# Antibody Fv variants against a Bacteroidales DUF3791 domain-containing protein

The target is a DUF3791 domain-containing protein from Bacteroidales.

Target sequence: MIEQNQQNDPVKSPEIQEMIISNRIGQISAELAKRLNIAPERALELFYESKTCADLHDKRTGLYMYSNLYVADEFMREKEY

Starting Fv, numbered sequentially along each chain: VH: QVQLQESGPGLVAPSQSLSITCTVSGFSLTSNAINWVRQPPGKGLEWLGMISNYGITFYNSALKSRLSISKDNSKSQVFLKMNSLHTDDTARYYCARLDIIGLDYWGQGTTVTVSS VL: DIVLTQSPASLSASVGETVTITCRASGNINNQLAWYQQKQGKSPQLLVYYASFLADGVPSRFSGSGSGTQYSLKINSLQPDDFGSYYCQHFYDYPYTFGGGTKLEIK

The two are predicted to dock like this:
Amino acid sequence: MIEQNQQNDPVKSPEIQEMIISNRIGQISAELAKRLNIAPERALELFYESKTCADLHDKRTGLYMYSNLYVADEFMREKEY
Amino acid sequence: QVQLQESGPGLVAPSQSLSITCTVSGFSLTSNAINWVRQPPGKGLEWLGMISNYGITFYNSALKSRLSISKDNSKSQVFLKMNSLHTDDTARYYCARLDIIGLDYWGQGTTVTVSS
Amino acid sequence: DIVLTQSPASLSASVGETVTITCRASGNINNQLAWYQQKQGKSPQLLVYYASFLADGVPSRFSGSGSGTQYSLKINSLQPDDFGSYYCQHFYDYPYTFGGGTKLEIK
Repeated sequence: MIEQNQQNDPVKSPEIQEMIISNRIGQISAELAKRLNIAPERALELFYESKTCADLHDKRTGLYMYSNLYVADEFMREKEY
Repeated sequence: QVQLQESGPGLVAPSQSLSITCTVSGFSLTSNAINWVRQPPGKGLEWLGMISNYGITFYNSALKSRLSISKDNSKSQVFLKMNSLHTDDTARYYCARLDIIGLDYWGQGTTVTVSS
Repeated sequence: DIVLTQSPASLSASVGETVTITCRASGNINNQLAWYQQKQGKSPQLLVYYASFLADGVPSRFSGSGSGTQYSLKINSLQPDDFGSYYCQHFYDYPYTFGGGTKLEIK
């Protein structure tokens, strides 16, 4: 486990946590593609480059605890859509 | 050690308000969201709501008009308030910590009986 | 709101049997589902998160599976300690509703 988790978390390994976040990025990007009426790969590019996506990866922000739809809303807010 | 403990009134009269305090230790309320869940006697689990690490709240749609969740990060306390109690609000009330996907730590729960 | 329908509502089985409990969602929840065990008189305990990953300390005879709208919890080689109630919960969108529960009684 990388030092981002100070407590011994009984539910997850770092590898499992990273896999879950990666899957969520894909799911959020698919949601964004629908909202923006753009190709899924373009939505993924836009999301990957965003501060919202960086915050999703950074456990210190706590954004990973919010629903995918909430995170999609945060992205839309960040980009002023 | 991560711990959560609920403290509530025990017995409350109908039409009054319920206030329950969840005291946490072993983690910071700025790091995790806290969920409230209740269970009427002999029945299943019902999600009541959540307060995020940043203080954003979400509520059960059917109960939203009667619920309020707040917290005091410096005291490590989360508060549940429910107004206009009915007898069918009798239940065991839990607070639980959310991490990624799942409620990984639960308090032991506190029983609230709504009766005249 | 997403509705989770668990089946069966109750189940009796013998020690050593394999049982399967299902959780069906009213819409796609993208594997954002947890399973809990609740023994009589105790708080629920997390068994499975993200549909298929076991929480620390959970015996390997438990397994979760599924995708989309259909999810299952399987208990191989049932033990007396497995007696209790089981609940699914989703984390797709608010409210984070639970299934109605499955009561497992050991014969």

All structures and substitution effects here are inferred from computational predictions, not measured.

## Light CDR2 and the heavy loops near target M65

The first variant, heavy G26R/N53E with light Y50W, is a far poorer predicted binder than the starting sequence. Originally, heavy N53 hydrogen-bonds to the target T61 backbone and lies against M65. Light Y50 covers target M19 and I20 and hydrogen-bonds to N23 and Q27, while heavy G26 has no consistent partner. The variant cannot be placed reliably on the target, so the effects of the new charges and the larger ring cannot be separated.

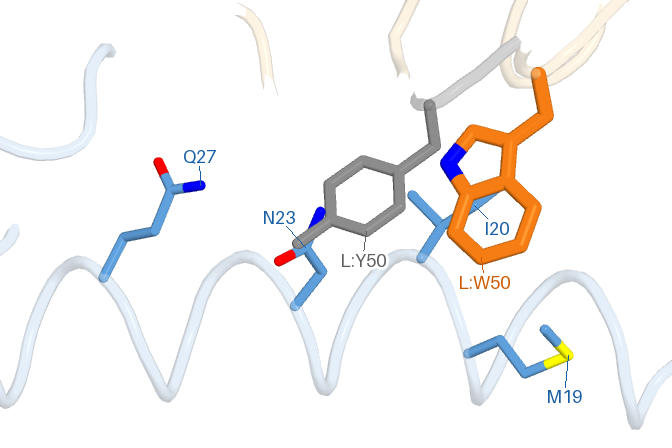
Light Y50W is shown near target M19, I20, N23 and Q27, with the old side chain gray, the new one orange and target residues blue. Dashes in these pictures mark polar contacts in a single prediction; some don't hold up in repeat predictions, and the text doesn't count them.

With heavy S52K, the modelled interaction gets much weaker. The serine sits against target Y66 and hydrogen-bonds to it, whereas the lysine variant has no dependable binding geometry. A long, charged side chain probably does not fit so close to that ring.

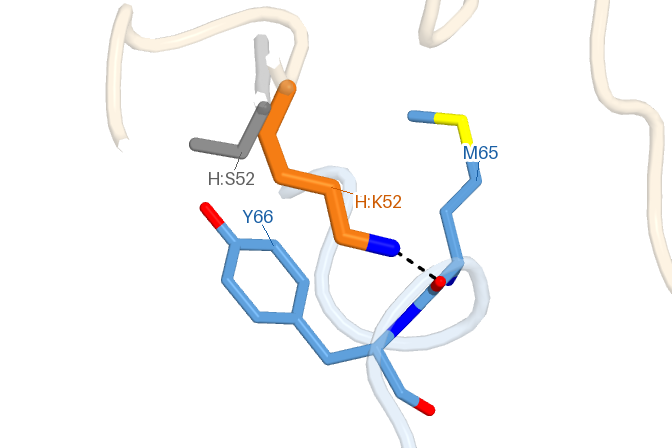
Heavy S52K is shown beside target M65 and Y66.

Heavy A33G is predicted to bind more weakly. Both residues only graze target M65, but light Y94 and Y96 lose their hydrogen bonds to the target S67 backbone. The alanine may help hold the loops in position, a job for which flexible glycine is less suited.

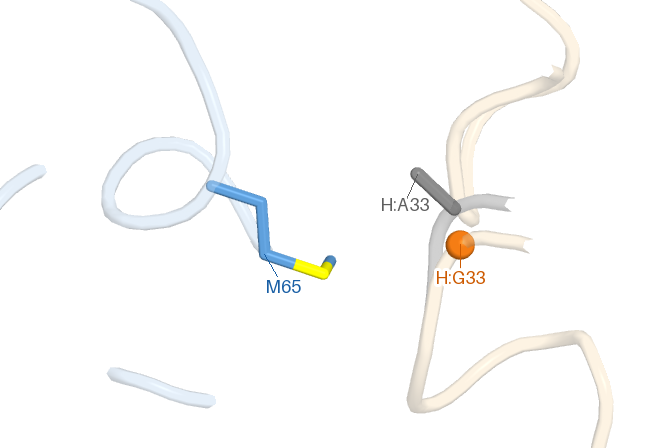
Heavy A33G is shown next to target M65.

Heavy N32L leaves predicted binding about the same. Leucine rests on target M65 as asparagine does, and light Q32 loses its hydrogen bond to target Q27. A hydrophobic neighbor suits methionine but brings no clear benefit here, so the starting design remains the parent sequence.

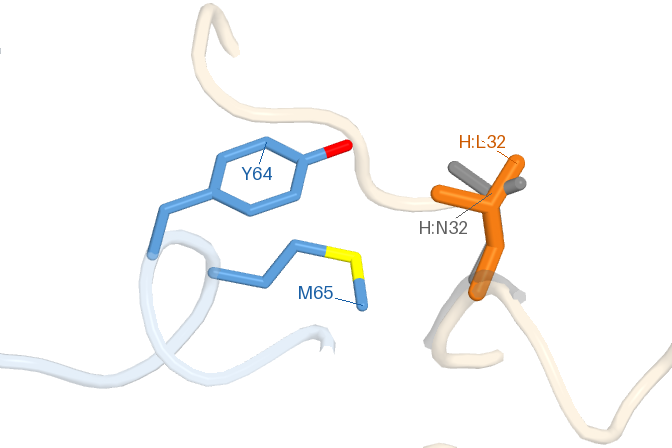
Heavy N32L is shown with target Y64 and M65.

Heavy N32L/Y54K with light A55L is a better predicted binder. Heavy L32 stays on target M65. Heavy K54 gives up the tyrosine's hydrogen bond to the target T61 backbone and only brushes T61 and Y66. Light L55 settles against target P10, a nonpolar surface that alanine hardly reaches.

Elsewhere, light D93 gains a hydrogen bond to target S67, and heavy D104 no longer sits near the like-charged target D9. Light Q32 again loses target Q27, and light Y49 leaves target V11. Since heavy N32L is neutral alone, the gain presumably needs at least one of the other substitutions. All three enter the parent sequence.

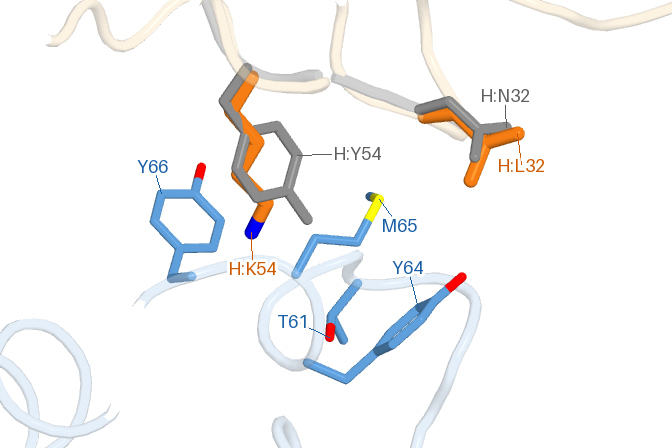
Heavy Y54K and N32L are shown with target T61, Y64, M65 and Y66.

## The CDR3 loops and their neighbors

Heavy R97T with light Y50L/Y92I is predicted to bind far more weakly. In the parent sequence, heavy R97 forms a salt bridge with target D9, though it is also close to the positive K12. Light Y50 lies across target M19, I20 and N23, and light Y92 skims S67 and N68. The variant yields no reliable complex. Losing the salt bridge or either aromatic ring could be responsible.

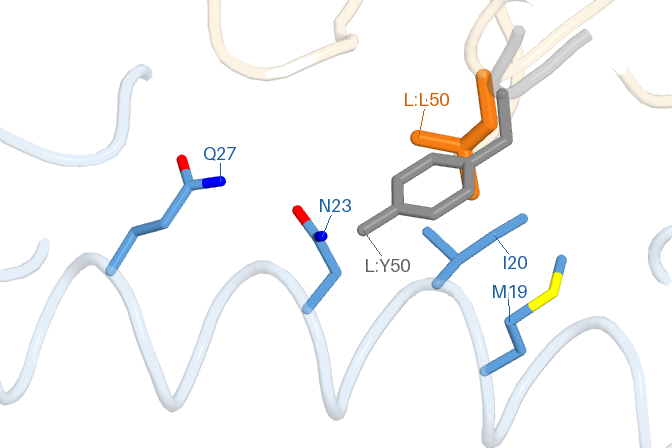
Light Y50L is shown with target M19, I20, N23 and Q27.

The modelled interaction also gets much weaker with heavy L98W/D104E and light Y94L. Beforehand, heavy L98 has marginal contact with target M65, heavy D104 pairs with target K12, and light Y94 hydrogen-bonds to the target S67 backbone. No trustworthy arrangement emerges afterward. Tryptophan may crowd the interface, and leucine's side chain cannot hydrogen-bond, but neither explanation is tested alone.

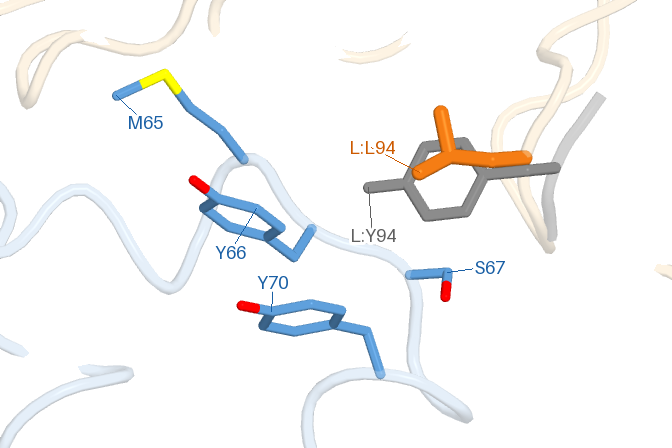
Light Y94L is shown near target M65, Y66, S67 and Y70.

Heavy L32M makes no appreciable difference to predicted binding. Leucine's contact with target M65 gives way to a glancing touch on Y64 and M65. With asparagine, leucine and methionine behaving alike, this position seems tolerant, and leucine stays.

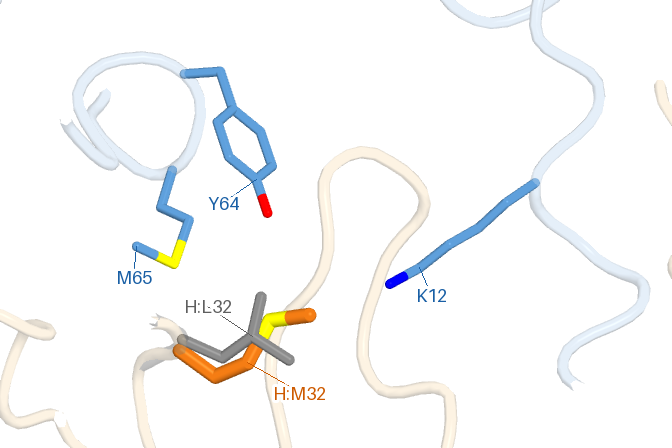
Heavy L32M is shown with target K12, Y64 and M65.

Light Y50H is about as good a predicted binder as the parent sequence. Histidine covers the same target M19, I20 and N23, so a smaller flat ring appears sufficient. Heavy I101 picks up target P10, light N30 hydrogen-bonds to target Q27, and light Y92 makes a backbone hydrogen bond with target N68. These additions bring no net gain, and tyrosine is kept.

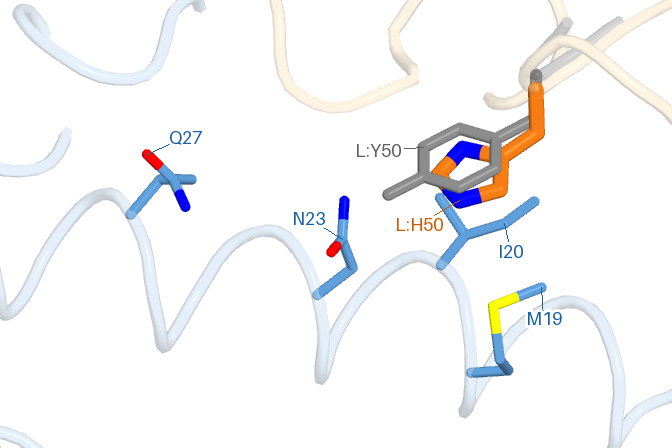
Light Y50H is shown against target M19, I20, N23 and Q27.

## The target's Y66 and S67 loop

Heavy S52G is predicted to bind more tightly. Serine's hydrogen bond to target Y66 disappears, and glycine makes only faint contact. In exchange, heavy M50 closes against that tyrosine, and heavy N53 hydrogen-bonds to it through both backbone and side chain. Taken with the lysine result, this suggests that room for target Y66 matters more than a hydroxyl at heavy position 52. The glycine joins the parent sequence.

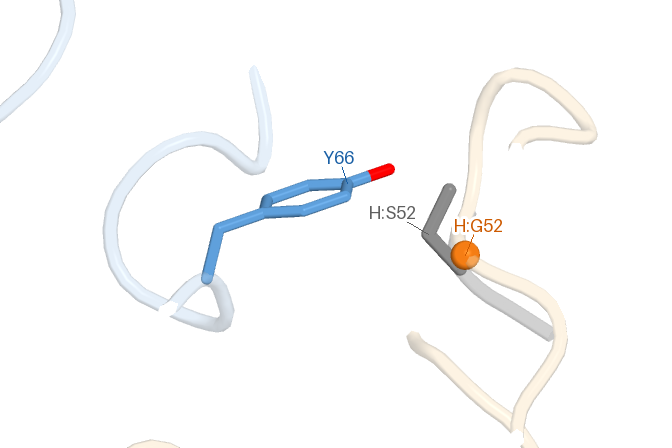
Heavy S52G is shown beside target Y66.

Light Y96H is a poorer predicted binder. Tyrosine hydrogen-bonds to the target S67 backbone, while histidine, probably too short to span the gap, finds no lasting partner. The hydrogen bonds from light Q32 to target N68 and from light D93 to target S67 go too.

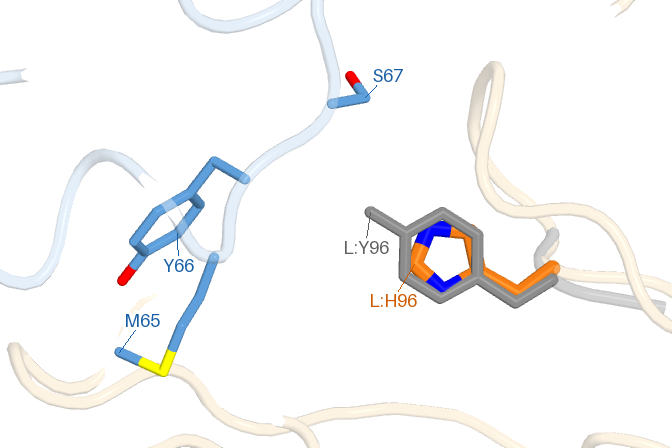
Light Y96H is shown with target M65, Y66 and S67.

With heavy L98G and light D93S/Y94E, the modelled interaction gets stronger. Heavy position 98 loses its slight contact with target M65. Light S93 remains against target L69 but lacks the aspartate's hydrogen bond to S67. Light E94 keeps the bond to the target S67 backbone and adds one to its side chain, a good partner for a carboxylate.

The Fv also shifts on the target. Heavy L32 reaches target N8, the heavy G52 backbone bonds to target Y66, and heavy N53 trades its bonds to target T61 and Y66 for one to the R60 backbone. The gain cannot be assigned to one substitution, and all three are carried forward.

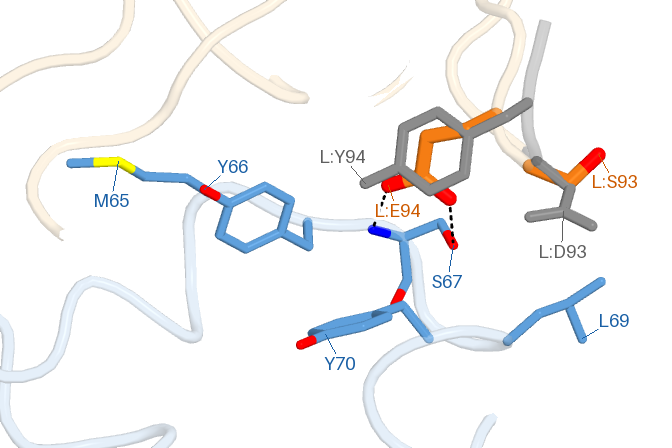
Light Y94E and D93S are shown with target M65, Y66, S67, L69 and Y70.

## Heavy CDR2 and the surrounding surface

Heavy I51Y/K54Y/D104E leaves the modelled interaction essentially unchanged, although the Fv repositions. Heavy position 51 swaps a faint touch on target Y66 for one on M65. Where heavy K54 meets only target T61, tyrosine spreads over D55, T61, L63, Y66 and E74, hydrogen-bonding to D55 and the T61 backbone. Heavy position 104 moves from target P10 to V11 and forms a salt bridge with K12, but comes near the like-charged D9.

That repulsion, and the loss of the heavy G52 bond to target Y66, may offset the wider footprint. The parent sequence is retained.

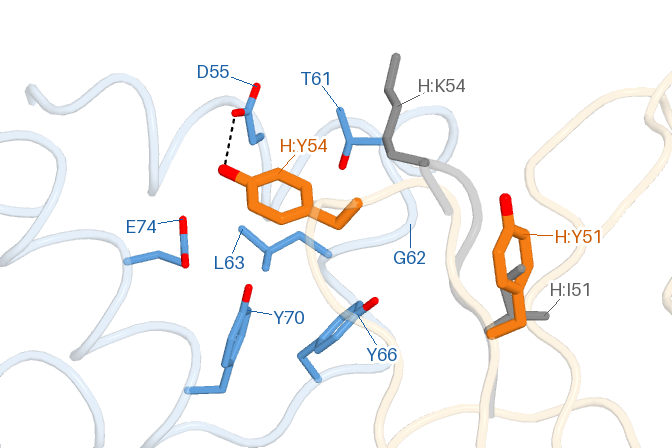
Heavy K54Y and I51Y are shown near target D55, T61, L63, Y66 and E74, with the old binder laid onto the new pose.

Heavy I56N is a much poorer predicted binder. Isoleucine lies against target Y66 and Y70, with its backbone hydrogen-bonded to Y66. Asparagine still touches Y66 and hydrogen-bonds to Y70, but the backbone bond is gone. So are the bonds from heavy G52 to target Y66 and from heavy N53 to target R60. A branched hydrophobic side chain probably seats this loop on the aromatic surface better than an amide does.

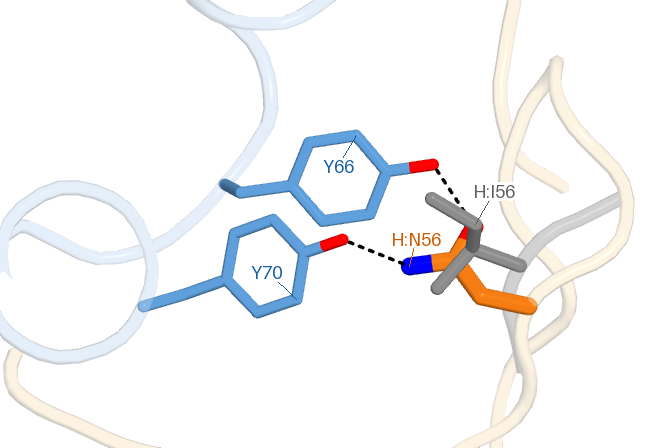
Heavy I56N is shown with target Y66 and Y70.

Heavy F27I/N53Y with light Y49N is predicted to bind about as tightly as the parent sequence. Heavy position 27 loses a marginal contact with target N8, and light position 49 leaves target V11 to graze I20. In a shifted complex, heavy Y53 abandons target R60 and M65 for a broad patch including T61, L63, Y66 and Y70, and hydrogen-bonds to D55 and E74. Once again, a tyrosine reaching this patch comes with no overall improvement, perhaps because other contacts are given up. The variant is not adopted.

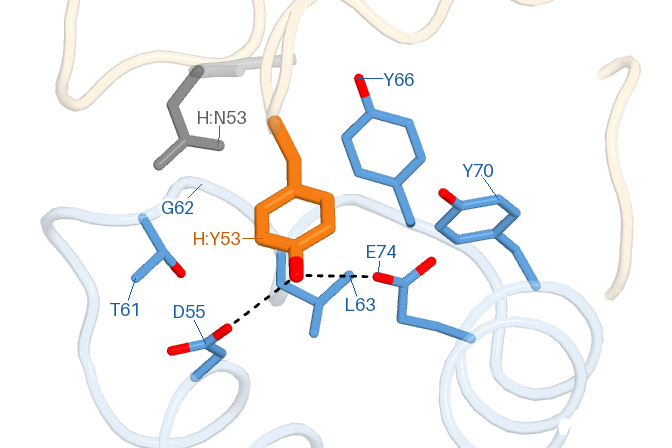
Heavy N53Y is shown near target D55, T61, L63, Y66, Y70 and E74, with the old binder laid onto the new pose.

The modelled interaction gets far weaker with heavy I56T/I100M and light N30D. Heavy T56 keeps target Y70 but loses Y66, including the backbone bond. Heavy M100 retains target R24 and Y66 and adds M65, while light D30 stays against target Q27 without asparagine's hydrogen bond. The heavy G52 and N53 bonds to target Y66 and R60 vanish, as they do with heavy I56N. That resemblance points toward heavy position 56, though the other substitutions may contribute.

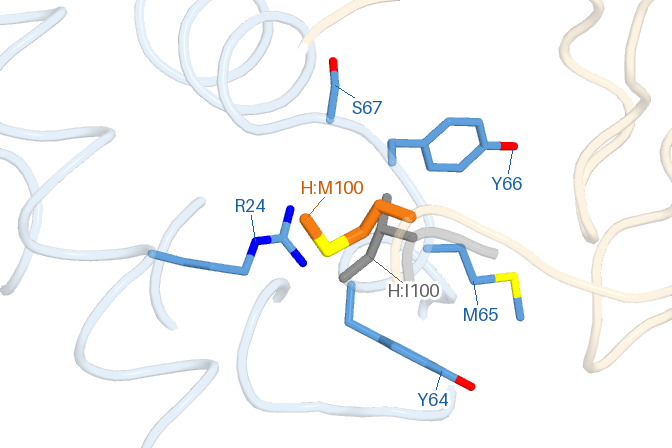
Heavy I100M is shown with target R24, Y64, M65, Y66 and S67.

Heavy K54N with light Y49T/S93T is predicted to bind much more weakly. Heavy position 54 moves from target T61 to hydrogen-bond with Y66. Light position 49 loses target V11, and light T93 stays on target L69 as serine does. Heavy I56 loses its backbone bond to target Y66, and heavy N53 and R97 lose theirs to the target R60 and Q7 backbones. The new bond may come at the expense of the loop's existing network, but the cause is not isolated.

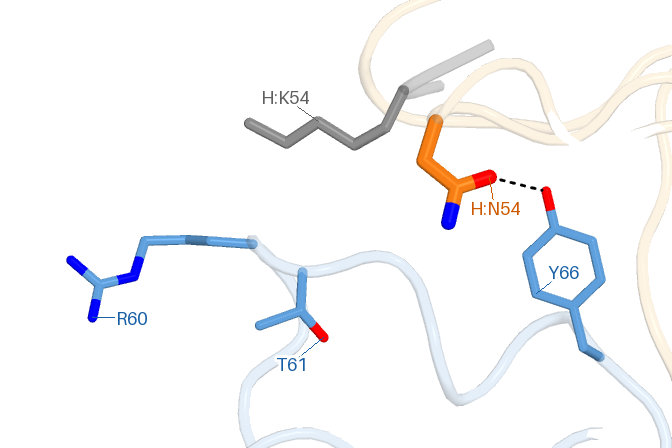
Heavy K54N is shown with target R60, T61 and Y66.

Heavy F58I is a better predicted binder. Phenylalanine touches target Y66 and Y70, whereas isoleucine touches only Y66. Heavy M50 and I100 both gain contact with target M65, while heavy I101 leaves target P10 and light E94 keeps its hydrogen bonds to target S67 with less close packing. The smaller side chain may let the heavy chain settle around M65, and it is kept.

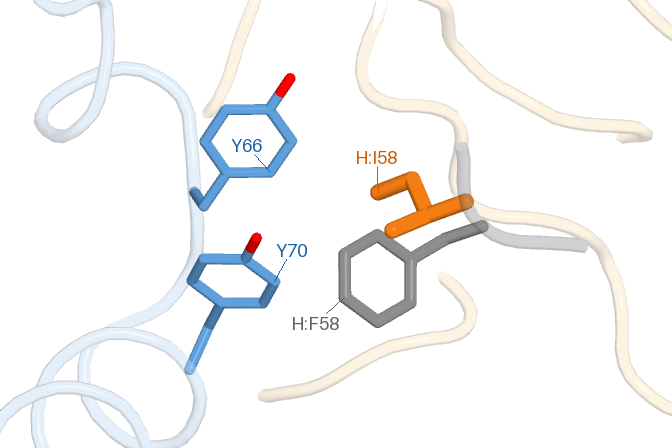
Heavy F58I is shown beside target Y66 and Y70.

## What the target wants from a binder

The best design carries heavy N32L/S52G/Y54K/F58I/L98G and light A55L/D93S/Y94E. It is a far better predicted binder than the starting Fv, and its interface is modelled with confidence.

Final sequence: VH: QVQLQESGPGLVAPSQSLSITCTVSGFSLTSLAINWVRQPPGKGLEWLGMIGNKGITIYNSALKSRLSISKDNSKSQVFLKMNSLHTDDTARYYCARGDIIGLDYWGQGTTVTVSS VL: DIVLTQSPASLSASVGETVTITCRASGNINNQLAWYQQKQGKSPQLLVYYASFLLDGVPSRFSGSGSGTQYSLKINSLQPDDFGSYYCQHFYSEPYTFGGGTKLEIK

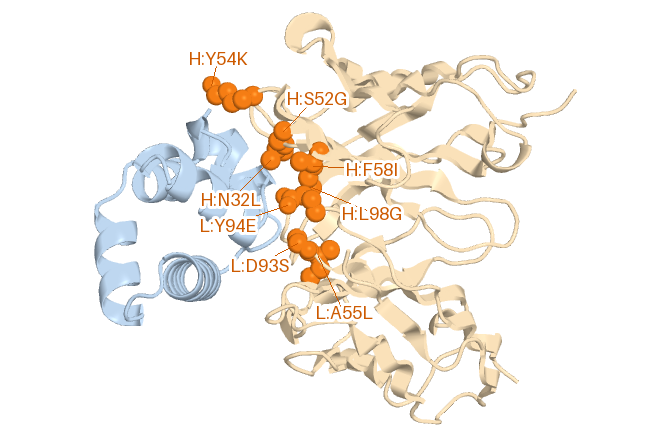
The final complex is shown with the target pale blue, the binder pale orange and side chains that differ from the start as orange spheres.

The predictions favor a close, mostly hydrophobic fit around target M65 and Y66, supplied by heavy M50, I56, I58 and I100. The clearest preferences are glycine at heavy position 52 and isoleucine at heavy 56 and 58, with alanine over glycine at heavy 33. Backbone hydrogen bonds from heavy G52 and I56 to target Y66 complete this site.

At target S67, the models favor polar side chains long enough to reach the backbone: tyrosine at light position 96 and, in the best combination, glutamate at light 94. Along target P10, V11, I16, M19 and I20, the best design presents nonpolar or aromatic surfaces from light Y49, Y50, F53 and L55 and heavy I101. Histidine is tolerated at light position 50, and heavy position 32 is forgiving.

The predictions argue against lysine at heavy position 52, a polar replacement for heavy I56 and histidine at light 96. They also give little reason to chase extra contacts around target D55 and E74, since the variants that reach them are predicted to bind no more tightly.